Edits to a minibinder against the delta subunit of Algiphilus F0F1 ATP synthase

The surface covered by the binder was a mostly helical face of the Algiphilus F0F1 ATP synthase delta subunit, where nonpolar side chains lay among arginines, asparagines and a few acidic residues. The binder was a 64-residue pair of helices joined by a short loop. All structures and effects on binding described here were computed predictions, and none was measured.

Target sequence, possibly one domain of the protein: MSDSATSARPYARAVFELARDAGTLAAWRERLQALATLAGMADARALFGMPGVARQQLTDVVSEAAGIDDGAGRNFVRLLAVNRRLGLLPAIFEAFEALRREHEGTAEVTVTTATEVDESQRAKLVEAIERHLSLRADVRWDVDAELLAGARIRAGDQVIDATASSQLDQLRHALTA

Starting binder sequence: MKEEELEELERELEELEEEIEKKVKPYLLSDDPDSSKVYSILLDPYFDRKDDLDDKYKRLLKEE

At the start, the binder's first helix ran across target P10, A14, L18 and L79, and the loop met target N75. The second helix lay against target R78, L79, V82, Y11, R85 and T6. Each candidate was made from the running best and compared with it, beginning with the starting design. All edits refer to binder positions.

1. D54V left predicted affinity essentially unchanged. In the second helix, the aspartate had only grazed target T6, whereas the valine packed against it. Binder K50 gained a hydrogen bond to target S7, while binder Y27 lost one to the backbone of target N75. These small changes may have offset each other, and the edit was not kept.

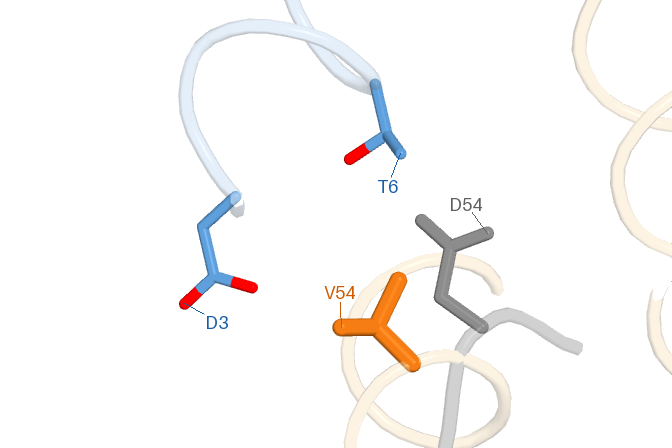
D54V near target D3 and T6, with the old side chain in gray, the new one in orange and target residues in blue. In every panel, a dashed line is a polar contact in that particular model; the discussion ignores those that don't recur across predictions.

2. E17D/V24T/L28I came out ahead in the prediction and became the running best. All three positions lay in the first helix. D17 preserved the salt bridge to target R9 and the packing on P10, and T24 sat on target A14 and L79 as the valine had. I28 kept the contacts with target L18 and F76 and the backbone hydrogen bond to N75, but traded packing on V15 and N75 for W28 and A72. Binder Y27 lost its hydrogen bond to the target N75 backbone, and binder L43 left target L79. The branched isoleucine may have suited this nonpolar patch better, although no edit was tested separately.

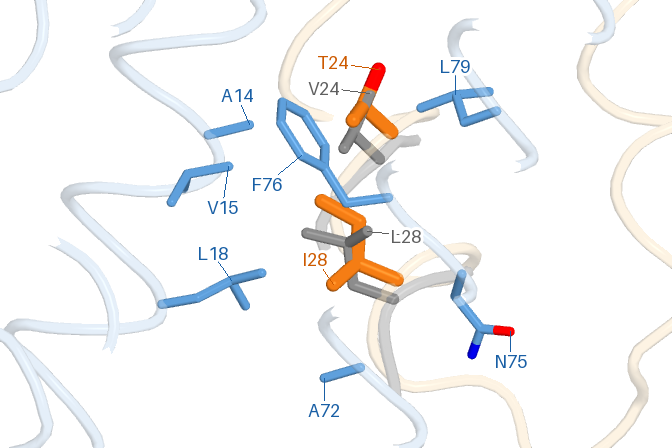
L28I and V24T beside target A14, V15, L18, A72, N75, F76 and L79.

3. With D17G/K25R, predicted affinity fell, and the pair was discarded. Glycine in the first helix gave up the salt bridge to target R9 and scarcely reached P10. Further along, K25 had lain across target A14 and L18 while pairing with target E17, and the arginine replaced all of this with a salt bridge to target D21. Lost packing, the lost pairing with R9 or glycine's low helix propensity could each have contributed.

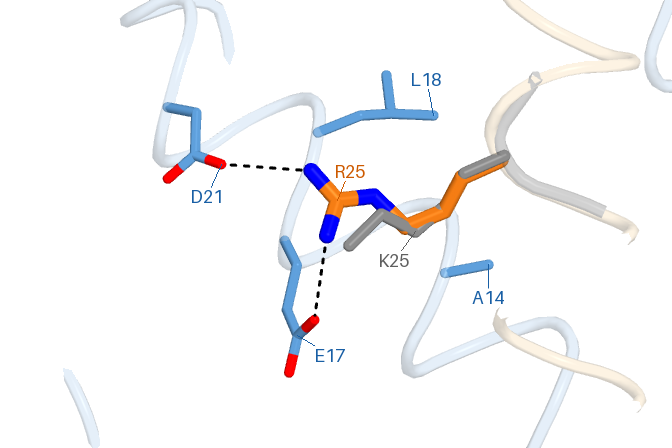
K25R with target A14, E17, L18 and D21.

4. E14A/S30E produced a large predicted loss and was not carried forward. Binder E14, in the first helix, had formed a salt bridge with target R13, and loop residue S30 had made a backbone hydrogen bond to target N75. The variant could not be placed reliably on the target, so its contacts were unknown. Removing the charge pair or disturbing the loop were both plausible causes.

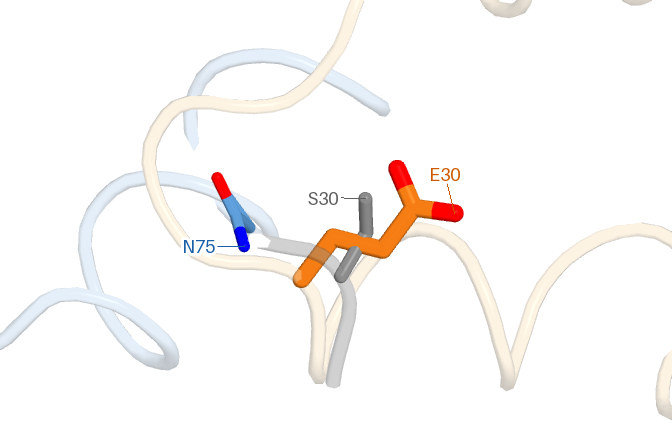
S30E near target N75, with the variant laid onto the earlier design's pose.

5. S36N/D44L came out behind in the prediction, leaving the running best in place. In the second helix, S36 had brushed target R78 and V82, and D44 had brushed target N83 and R85. N36 made no consistent contact, and L44 only skimmed N83. Binder F47 and D51 gained interactions with target R85, and F47 also reached N83, so the contacts did not readily explain the loss. Leucine may have been a poor substitute for an acid near an arginine, but its effect was not isolated.

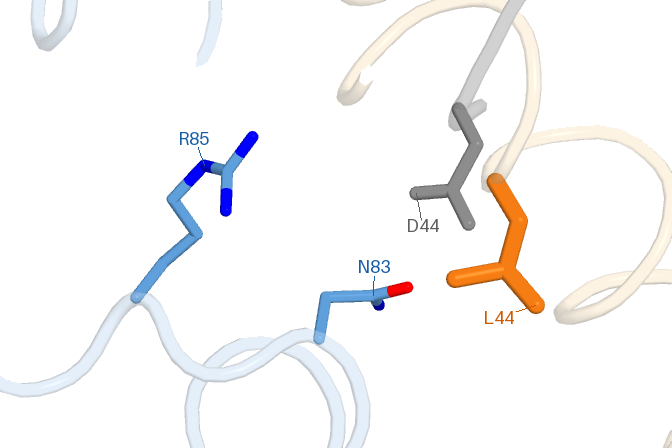
D44L beside target N83 and R85.

6. Predicted affinity held about level with D51I, which was not kept. The aspartate, in the second helix, had hydrogen-bonded to target S2, while the isoleucine found no lasting partner. Binder D54 picked up packing on target T6. The bond to the target's N-terminal end appeared dispensable.

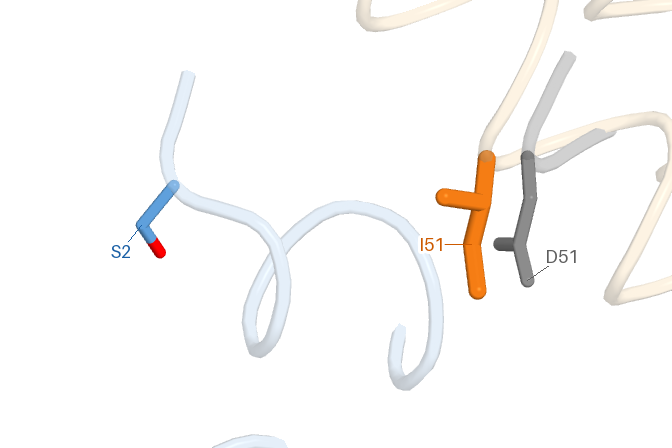
D51I near target S2.

7. E21A gave a predicted gain and joined the running best. The glutamate, in the first helix, had packed on target R13 and A14 but placed its negative charge close to target E17. Alanine kept that packing without the like charge. Binder E18 gained packing on target R13, binder K25 on target E17, and binder D31 a hydrogen bond to target N75. Binder T24 drew away from target L79, and binder Y27 from N75. Relief of charge repulsion was the likeliest reason for the gain, helped perhaps by alanine's preference for helices.

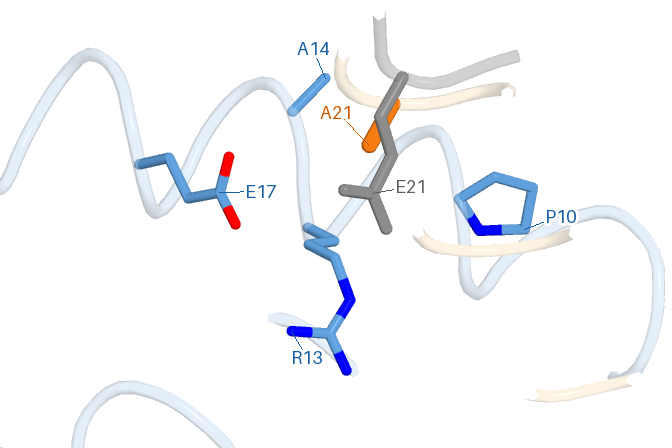
E21A facing target P10, R13, A14 and E17.

8. F47D caused a steep fall in predicted affinity and was rejected. From the second helix, the phenyl ring had packed on target P10, Y11 and R85. The aspartate formed a salt bridge with R85 but made none of that packing, and binder Y39 lost a hydrogen bond to target Y11. An ion pair apparently could not replace a ring covering proline, tyrosine and arginine side chains.

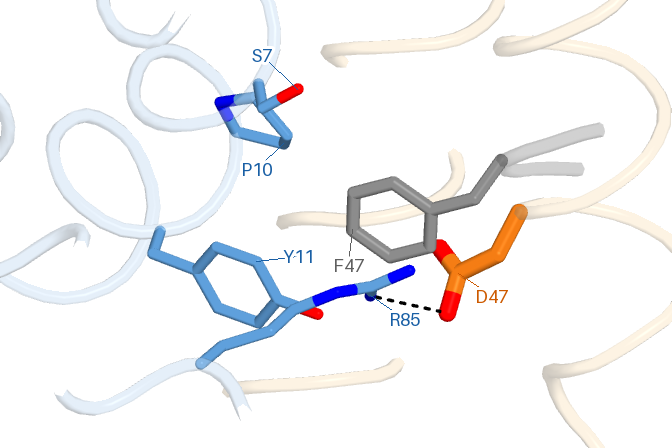
F47D among target S7, P10, Y11 and R85.

9. K62A made no appreciable difference to predicted affinity, and the lysine stayed. Neither side chain at this position, near the end of the second helix, held a contact with the target, which was consistent with the neutral result.

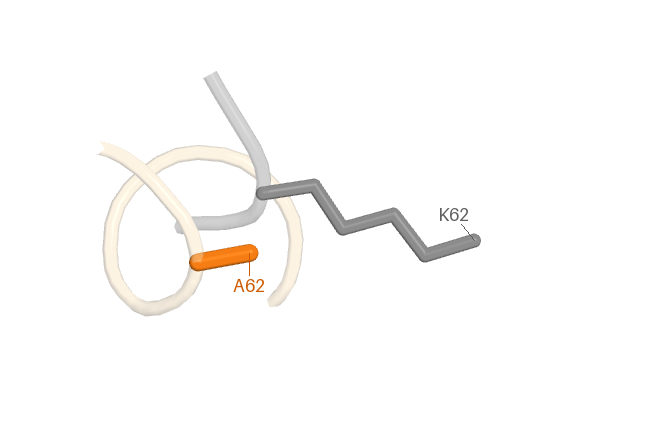
K62A, with no target residue close enough to be drawn.

10. Predicted affinity rose with L43I, and the edit was retained. In the running best, this second-helix leucine had no regular contact with the target. The isoleucine only just reached target N83 and R85, and binder K50 lost its packing on target P10. These contacts did not account for the gain.

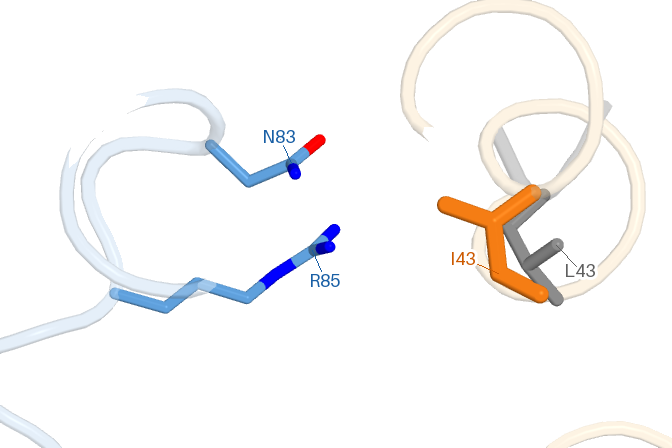
L43I near target N83 and R85.

11. I41A came out about even in the prediction and was not adopted. Neither isoleucine nor alanine at this second-helix position engaged the target consistently. Binder K50 regained its packing on target P10 with no evident benefit.

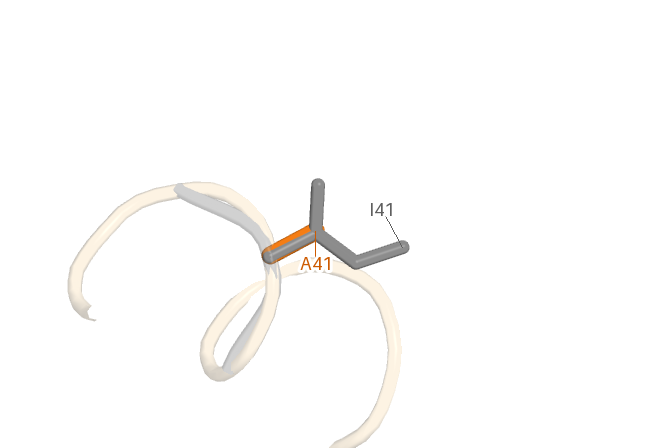
I41A, with no target residue near enough to be shown.

12. K22Y/S40A brought a predicted gain and became the running best. Position 22, in the first helix, had no persistent target contact as either residue. In the second helix, S40 had hydrogen-bonded to target N83, whereas A40 packed on V82 and bonded to N83 through the backbone. Binder D44 also gained a hydrogen bond to N83, and binder K50 packed on target P10. Against this, binder T24 and Y39 lost contacts with target Y11, binder D31 lost its bond to target N75, and binder D54 approached the like-charged target D3. A methyl group seated against valine was a plausible source of the gain, though a contribution from K22Y could not be excluded.

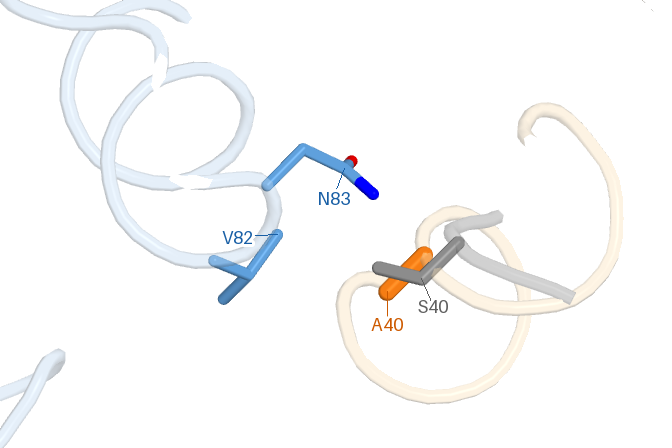
S40A against target V82 and N83.

13. F47D, made on the updated running best, again led to a large predicted loss and was dropped. The ring had covered target S7, P10, Y11 and R85, while the aspartate packed and paired only with R85. The hydrogen bonds from binder A40 and D44 to target N83 also disappeared, suggesting that the ring helped hold the neighboring helical turns in place.

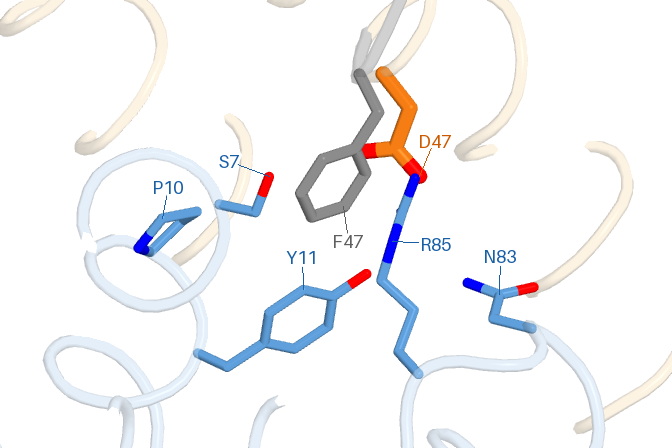
F47D with target S7, P10, Y11, N83 and R85.

14. P33G came out far behind in the prediction, so the proline was kept. It sat at the start of the second helix and made only glancing contact with target R78, yet the glycine variant had no dependable placement on the target. So slight a contact did not explain the result. Proline restricts the backbone and glycine frees it, so the edit may have loosened the junction between loop and helix.

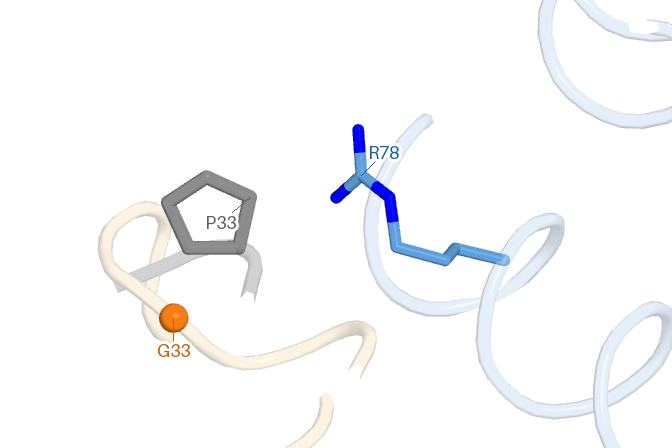
P33G near target R78, with the variant superimposed on the earlier design's pose.

15. With F47D/L61K, predicted affinity fell sharply, and neither edit was kept. D47 again offered a salt bridge to target R85 in place of the ring's broad packing, and binder A40 and D44 lost their bonds to target N83. Binder D54 gained a hydrogen bond to target T6. Position 61, late in the second helix, had no stable target contact before or after. F47D alone had done comparable harm in candidate 13 and was probably responsible.

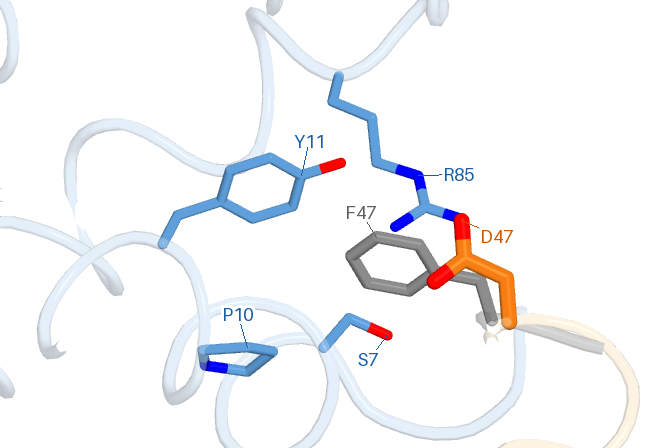
F47D beside target S7, P10, Y11 and R85.

16. D32P resulted in a predicted loss and was set aside. This loop position held no target contact as either residue, but its neighbors rearranged. Binder S30 lost its backbone hydrogen bond to target N75, and binder S36 and A40 came off target R78 and V82. New polar contacts from binder D31 and S35 to R78, and packing of binder T24 on target Y11, did not compensate. A proline directly before P33 may have forced a less suitable loop shape.

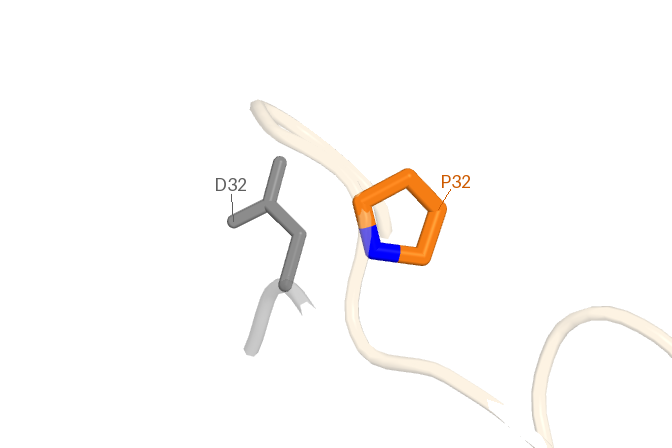
D32P, with no target residue within drawing range.

17. Y39W/F47D/L61K came out behind in the prediction, and the running best stood. In the second helix, Y39 had packed on target L79, and the larger tryptophan also reached Y11 and N83. D47 packed and paired with target R85 and hydrogen-bonded to Y11, but no longer covered S7 or P10. K61 made no sustained contact. Binder A40 lost its contacts with target V82 and N83, and binder D44 its bond to N83. The loss was milder than in candidate 15, which differed only at position 39, so tryptophan may have partly replaced the missing aromatic packing. It was not tested alongside F47.

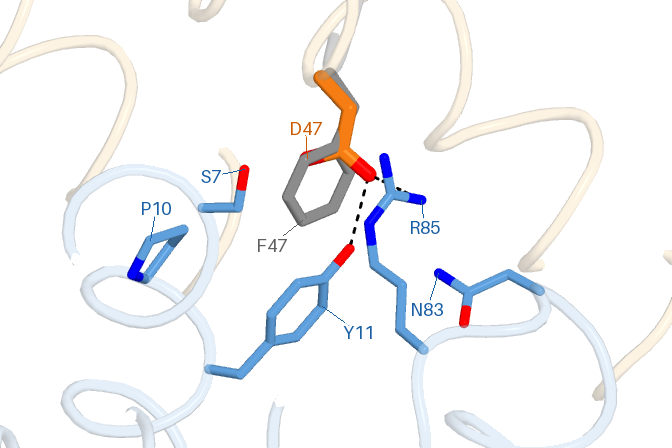
F47D near target S7, P10, Y11, N83 and R85.

The best design overall was candidate 12, carrying E17D/E21A/K22Y/V24T/L28I/S40A/L43I. It showed a large predicted gain over the start, and its interface was modelled with confidence.

Final binder sequence: MKEEELEELERELEELDEEIAYKTKPYILSDDPDSSKVYAILIDPYFDRKDDLDDKYKRLLKEE

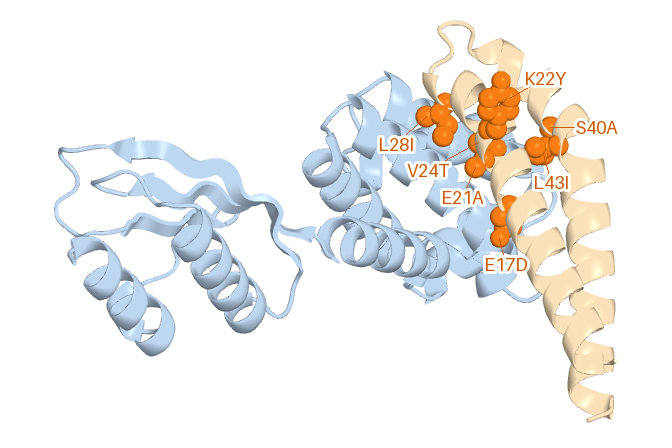
The whole final complex, with the target in pale blue, the binder in pale orange and side chains that differ from the start as orange spheres.

Against this target, the predictions favored a nonpolar contact from each helix: isoleucine at binder position 28 against target L18, W28, A72 and F76, and phenylalanine at 47 over target S7, P10, Y11 and R85. They favored small side chains where the helices met the target closely, with alanine at 21 beside target A14 and at 40 against target V82. Isoleucine was preferred to leucine at 43, for unclear reasons. The best design also paired binder D17, K25 and D44 with target R9, E17 and R85, respectively, and kept backbone hydrogen bonds from binder I28 and S30 to target N75. The support for positions 17, 25, 28, 30, 40 and 44 came only from combined edits. The predictions disfavored an acid at 21 near target E17, aspartate in place of the ring at 47, proline at 32 and glycine in place of P33, while the substitutions tried at 41, 51, 54 and 62 mattered little.